# Reading a nanobody's interface with a fungal RlpA-like protein

The surface this nanobody covers is a patchwork of strands, loops and short helical stretches, with exposed backbone and charged side chains among aromatic ones. It belongs to the target, an RlpA-like double-psi beta-barrel domain-containing protein from Agaricomycetes.

Target sequence: MYALNAFFLFFVSMLVSGYAAPIRGGTGEATYYATGLGACGGVSHNTDFIVAVSLPIFNGFPGAGKNSNKNPICGKKLTAHYQGKDVTVTVVDSCPGCAKNDIDLSPSAFEKLAPLGKGRLSGVKWTLG

Starting binder sequence: QVQLQESGGGLVQPGGSLRLSCAASGRISSIYSASWFRQAPGKEREFVAVADYYRNSTFYADSVQGRFTVSRDDAKNTVYLQMNSLKPEDTAVYYCAINSNGRGGGAPDYWGQGTQVTVSA

Numbering runs sequentially along each chain, without an antibody scheme. Every structure and every effect on binding here comes from computation, not experiment.

At the start, binder framework residues F37, R45 and F47 meet the target around Y32, L116 and G117. CDR2 lies along target Y33 and A34, and its R55 pairs with target D93. In CDR3, binder R103 forms salt bridges with target E29 and D102. Each candidate makes substitutions in the incumbent, the best binder so far.

## CDR2 and the CDR3 backbone

Q: If the Y53->W variant were made in CDR2, would it be predicted to lose grip on the target?

A: No, its modelled grip tightens, and it becomes the incumbent. Neither ring keeps a lasting contact with the target, so the contacts do not explain the gain.

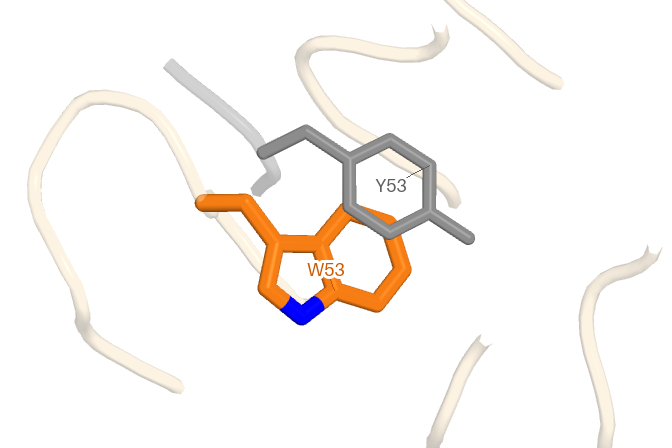
Y53->W, with no target residue near enough to draw; close-ups show old side chains in gray, new ones in orange and target residues in blue. These views use one predicted model apiece and draw its polar contacts as dashes; some don't hold up in repeat predictions, and the text doesn't count them.

Q: Is the target expected to be bound less tightly after G106->Y in CDR3?

A: Yes, far less tightly in the prediction. Binder G106 makes a backbone hydrogen bond with target Y32, whereas the variant cannot be placed reliably. Glycine permits backbone shapes that other residues resist, which may matter here.

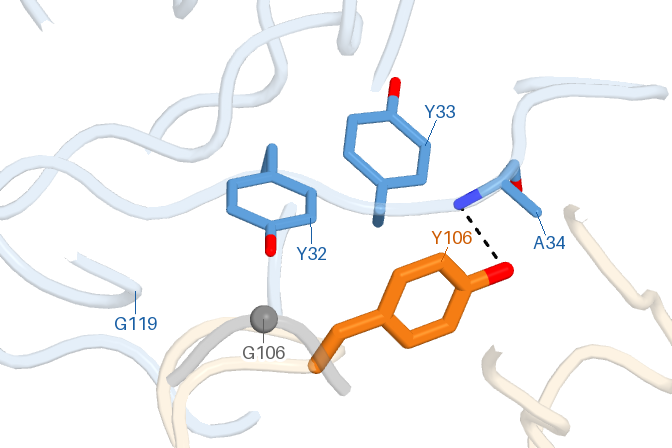
G106->Y beside target Y32, Y33, A34 and G119.

Q: Is S57->D + N101->T + G104->A + D109->N predicted to bind more strongly or weakly than the incumbent?

A: Much more weakly, with no dependable docking. In the incumbent, CDR2's S57 hydrogen-bonds to the backbone of target A34. In CDR3, N101 grazes target P96 and G97, G104's backbone hydrogen-bonds to target D104, and D109 has no stable partner. No single substitution can be blamed.

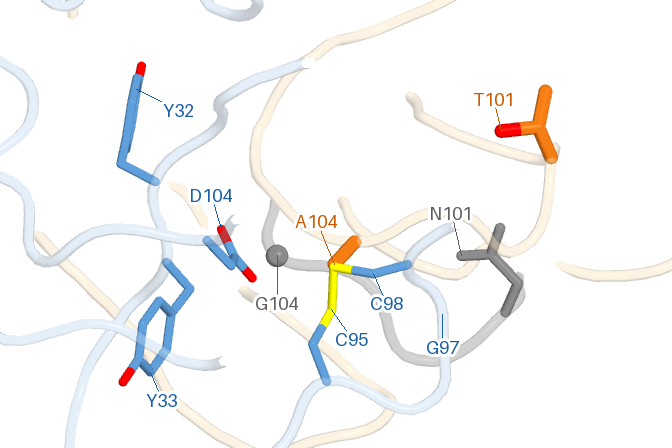
G104->A and N101->T near target Y33, C95, G97 and D104.

Q: Does Y54->N in CDR2 improve the modelled fit with the target?

A: No, predicted binding is about unchanged, and the incumbent stays. Binder Y54 rests on target P96 in the starting design, but neither it nor asparagine holds a contact in this comparison. The ring appears dispensable here.

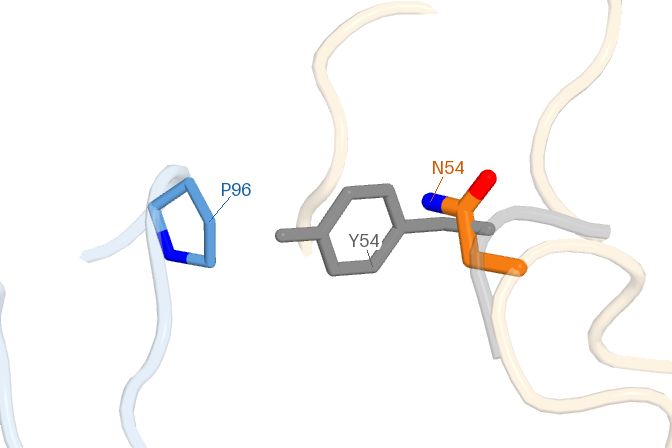
Y54->N near target P96.

## The acidic patch and the loops beside it

Q: Is F59->M + N99->G + S100->F + G104->R predicted to be better, worse or the same for binding?

A: Better, and all four carry forward. In CDR2, M59 keeps phenylalanine's contacts with target N46 and P107 but loses L116. CDR3 positions 99 and 100 have no lasting partners before or after. Binder 104 trades its backbone bond to target D104 for an arginine lying against target T31, C95, G97 and C98, while binder R103 lets go of T31 and no longer rests against G97. Binder F37 and A107 also gain contact with target G119. The long arginine may fill this surface well, but the credit belongs to the group.

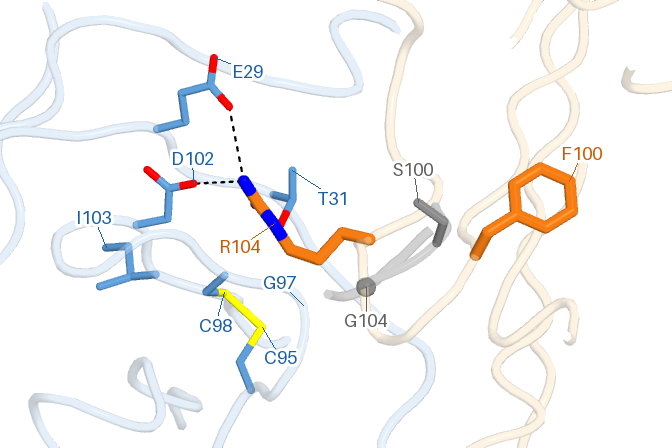
G104->R and S100->F near target E29, T31, C95, G97, C98 and D102, with the old binder overlaid on the new pose.

Q: What happens to predicted affinity when D52->H enters CDR2?

A: It falls sharply. Binder D52 only brushes target Y33 and A34, yet histidine leaves the binding position uncertain. The ring may be too bulky, or the aspartate may help shape the loop.

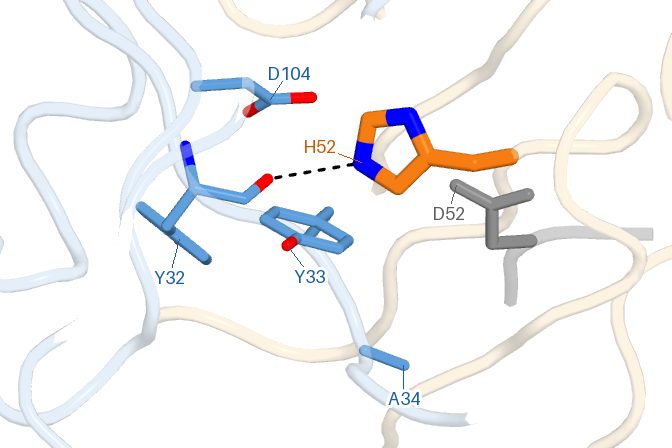
D52->H beside target Y32, Y33, A34 and D104.

Q: Would V50->E + Y54->M + G102->N + R104->N be expected to loosen the binder's grip?

A: Yes, the computed grip loosens greatly, and no credible complex emerges. In this incumbent, CDR2's V50 skims target A34 and Y54 leans on target P96. CDR3's G102 grazes target P96 and G97, and R104 covers the surface around target C95. Shortening the arginine or confining a new charge at 50 could each be costly.

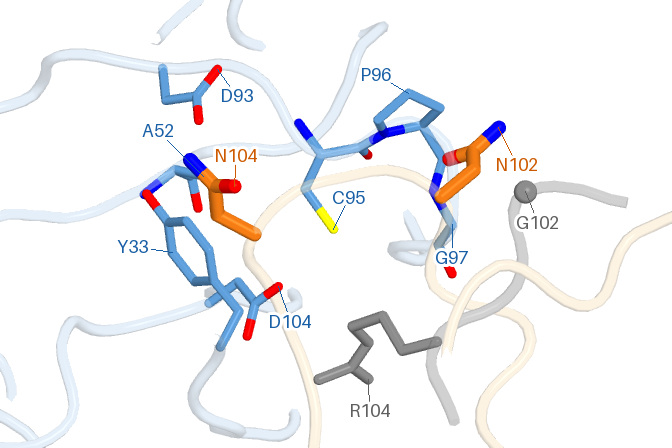
R104->N and G102->N near target C95, P96, G97 and D104, with the variant overlaid on the earlier pose.

## The surface along target T31 to T35

Q: Is the target predicted to be bound less tightly after G106->Y in the present incumbent?

A: Yes, less tightly. Binder G106 now only brushes target T31 and R120, while tyrosine settles against target Y33. The aromatic contact apparently does not repay the loss of glycine.

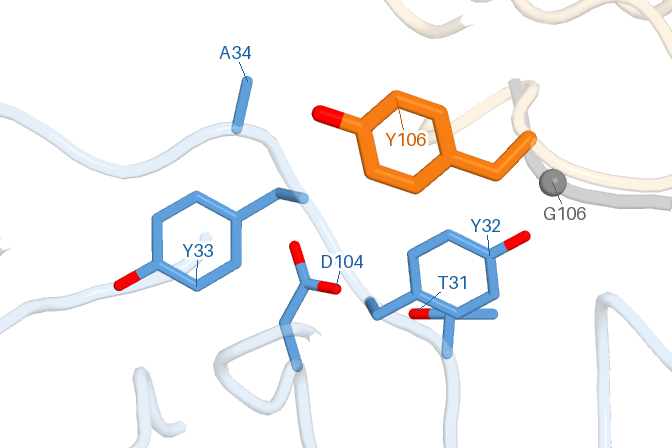
G106->Y beside target T31, Y32, Y33 and D104.

Q: Is the CDR2 variant S57->W modelled as a stronger or weaker binder?

A: Far weaker. Binder S57 sits against target A34 and hydrogen-bonds to the backbone of A34 and T35. Tryptophan yields no trustworthy arrangement, suggesting that this close approach suits a small hydroxyl side chain.

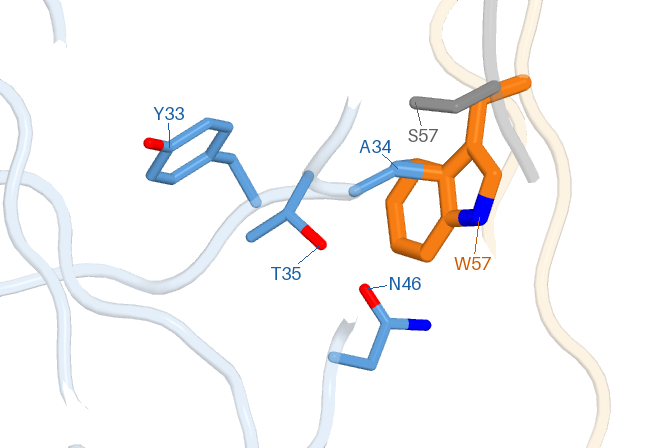
S57->W beside target Y33, A34, T35 and N46.

Q: Does M59->S + G102->L improve predicted complementarity?

A: No, computed binding worsens greatly, and the binder cannot be positioned with confidence. Serine probably cannot reach target N46 and P107 as binder M59 does, while leucine adds bulk where binder G102 skims target P96 and G97. Either could be responsible.

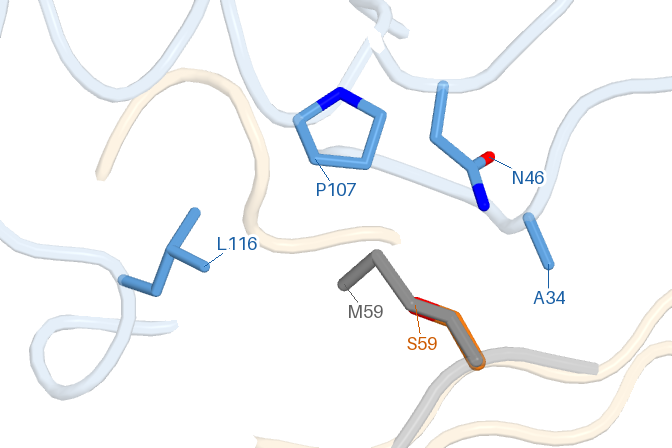
M59->S near target A34, N46, P107 and L116, with the variant overlaid on the earlier pose.

Q: Is G106->L better, worse or the same for predicted binding?

A: Much worse. Leucine loses glycine's glancing contacts with target T31 and R120 and finds no lasting replacement. Binder R103 comes to rest on target G97, but binder D109 approaches the like-charged target E29. This suggests an unfavorable shift of CDR3.

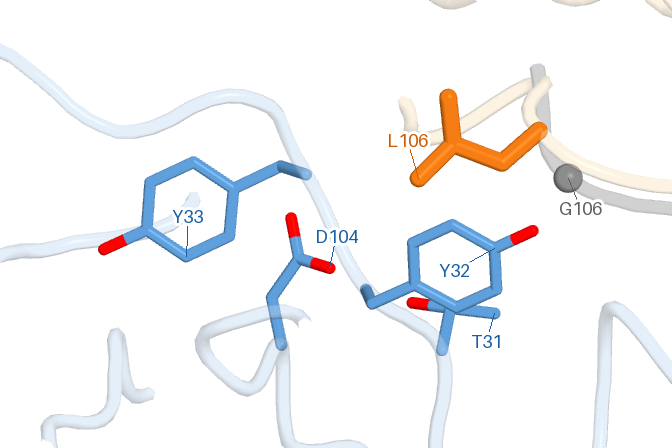
G106->L near target T31, Y32, Y33 and D104.

## CDR3 between target E29 and R120

Q: What happens to computed affinity when R103->G + A107->Y is introduced into CDR3?

A: Predicted affinity rises, making this candidate the incumbent. Binder R103 was by now only grazing target G97, and glycine lightly meets target C95, G97 and D104. Binder Y107 keeps alanine's contact with target G119 and its backbone hydrogen bond to target R120. It also spreads across target T31, Y32 and R120 and hydrogen-bonds to Y32's backbone.

The gain comes although binder S57 loses its bond to target A34 and binder D109 nears target E29. Tyrosine's broad ring and polar tip are a plausible cause, but neither substitution is tested alone.

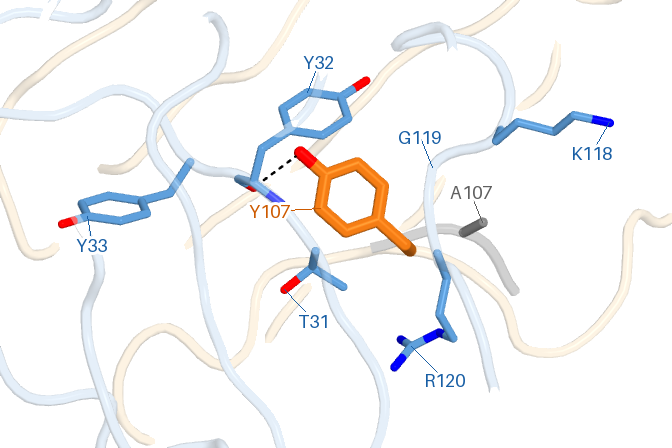
A107->Y beside target T31, Y32, G119 and R120.

Q: If the R104->M variant were made, would it be expected to lose grip?

A: Yes, its predicted grip loosens. Binder R104 now forms salt bridges with target E29 and D102, and lies on target G97 while hydrogen-bonding to its backbone. Methionine touches target T31 and C98 but makes none of those bonds, and binder Y107 stops resting on target R120. The positive charge seems worth having, even close to that target arginine.

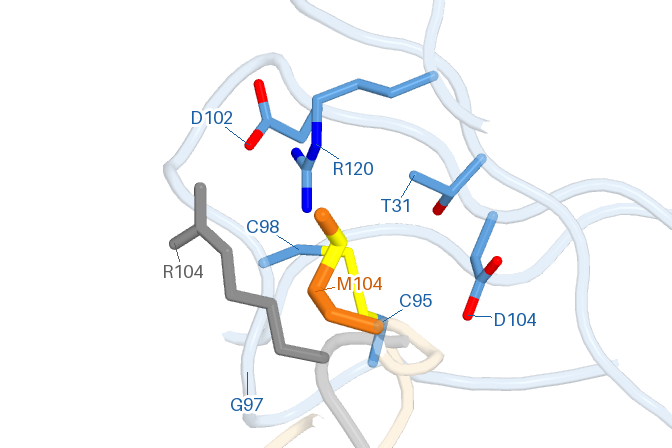
R104->M near target T31, C98, D102 and R120.

## Side chains across CDR2 and CDR3

Q: Is the target modelled as less tightly bound after S57->Y + T58->I + N101->S + G103->S?

A: Yes, far less tightly, with no reliable docking. In the incumbent, binder S57 hydrogen-bonds to target T35's backbone, T58 brushes target A34, and N101 and G103 skim the loop around target G97. A ring at 57 echoes the tryptophan result, though the other substitutions may contribute.

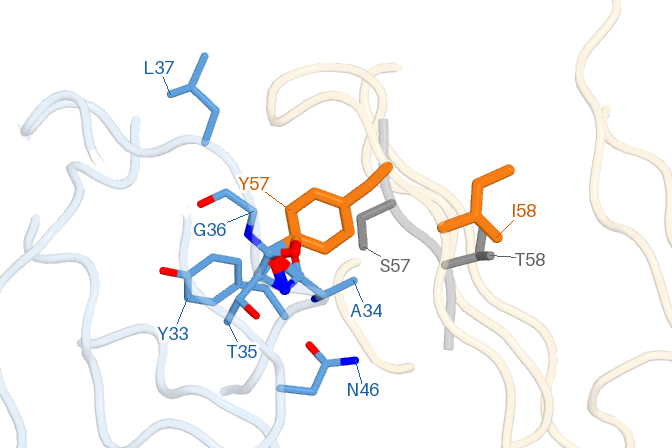
S57->Y and T58->I near target Y33, A34, T35 and N46.

Q: Is V50->W + R55->A + M59->H + R104->Y a stronger or weaker binder in the prediction?

A: Much weaker, and its placement is uncertain. It removes both binder arginines that pair with target acids: R55 with D93, and R104 with E29 and D102. It also puts rings at binder 50, beside target A34, and 59, beside target N46 and P107. The costs cannot be separated.

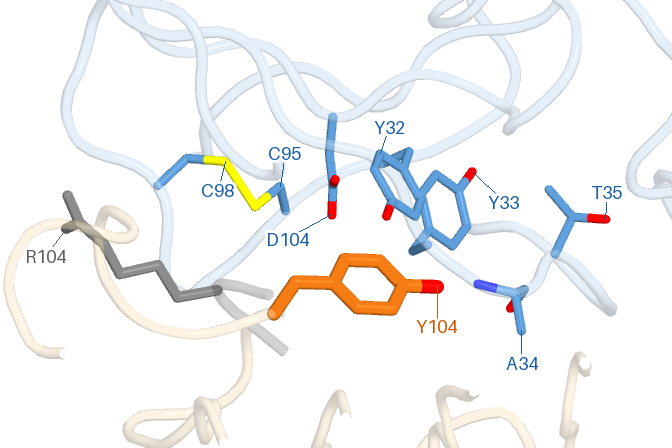
R104->Y near target Y33, C95, C98 and D104, with the variant overlaid on the earlier pose.

Q: Does G106->A improve the computed fit at the interface?

A: No, predicted binding worsens. Neither residue holds a target contact here, so contacts offer no explanation. With even a methyl group disfavored, CDR3 probably relies on glycine's backbone freedom.

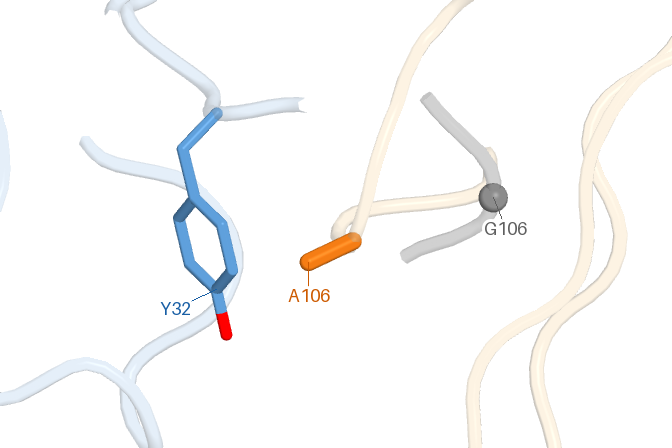
G106->A near target Y32, with the old binder overlaid on the new pose.

Q: Is R55->F + G105->Y expected to be better, worse or the same for binding?

A: Far worse, with no convincing bound arrangement. Binder R55 lies on target Y33, pairs with D93 and hydrogen-bonds to S94's backbone; phenylalanine cannot supply those polar interactions. Tyrosine also replaces a CDR3 glycine that grazes target R120, so the cause remains open.

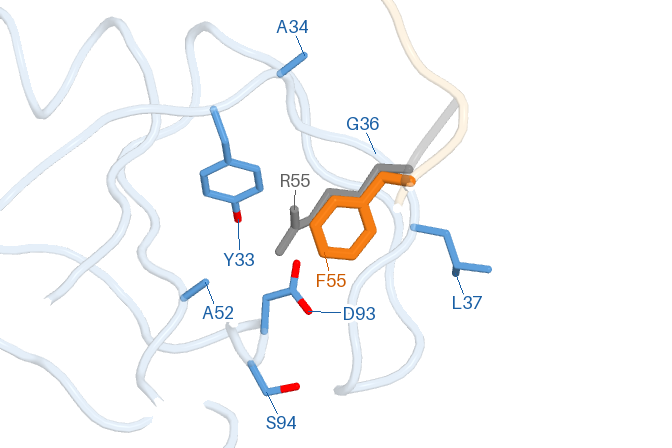
R55->F near target Y33, D93 and S94.

Q: What happens to predicted affinity with R104->I + Y107->R?

A: It falls. Binder I104 rests on target Y33 and D104, giving up arginine's salt bridges. Binder R107 pairs with target E29 but lies against the like-charged R120 and loses tyrosine's contacts with target T31, Y32 and G119. Binder S57 regains its bond to target A34. Moving the charge apparently does not make up for what is lost, and the incumbent stays.

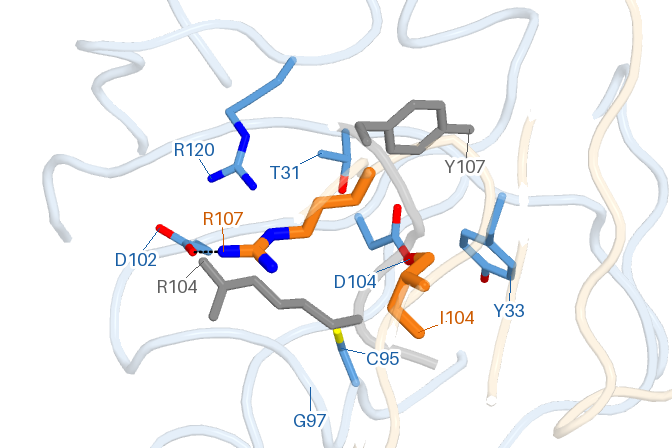
R104->I and Y107->R near target T31, Y33, D102, D104 and R120.

## What this target wants from a binder

The best design carries Y53->W + F59->M + N99->G + S100->F + R103->G + G104->R + A107->Y. It is predicted to bind far better than the start, with moderate confidence in the modelled interface.

Final binder sequence: QVQLQESGGGLVQPGGSLRLSCAASGRISSIYSASWFRQAPGKEREFVAVADWYRNSTMYADSVQGRFTVSRDDAKNTVYLQMNSLKPEDTAVYYCAIGFNGGRGGYPDYWGQGTQVTVSA

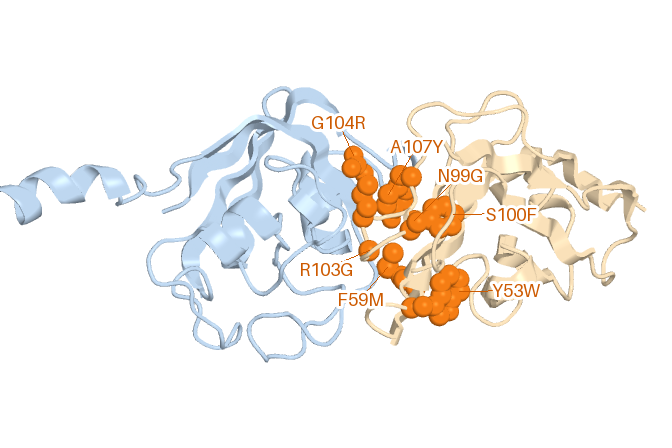
The final complex, with the target pale blue, the binder pale orange and side chains that differ from the start as orange spheres.

The predictions favor arginine at binder 104, facing target E29 and D102, and tyrosine at 107, spanning target T31, Y32, G119 and R120. In CDR2 they favor keeping R55 against target Y33 and D93, a small serine at 57 beside target A34 and T35, and methionine at 59 against target N46 and P107. Support for 55, 59 and 107 comes only from grouped substitutions.

Binder F37, R45 and F47 anchor the framework around target Y32 and L116 to G119, though none is varied. Binder G102 contributes a backbone hydrogen bond to target G97. Tryptophan is favored at binder 53 without a contact to explain it, while 54 tolerates asparagine.

The predictions argue against histidine at binder 52, bulky rings at 57, losing the positive charge at 104, and replacing the glycine at 106, even with alanine.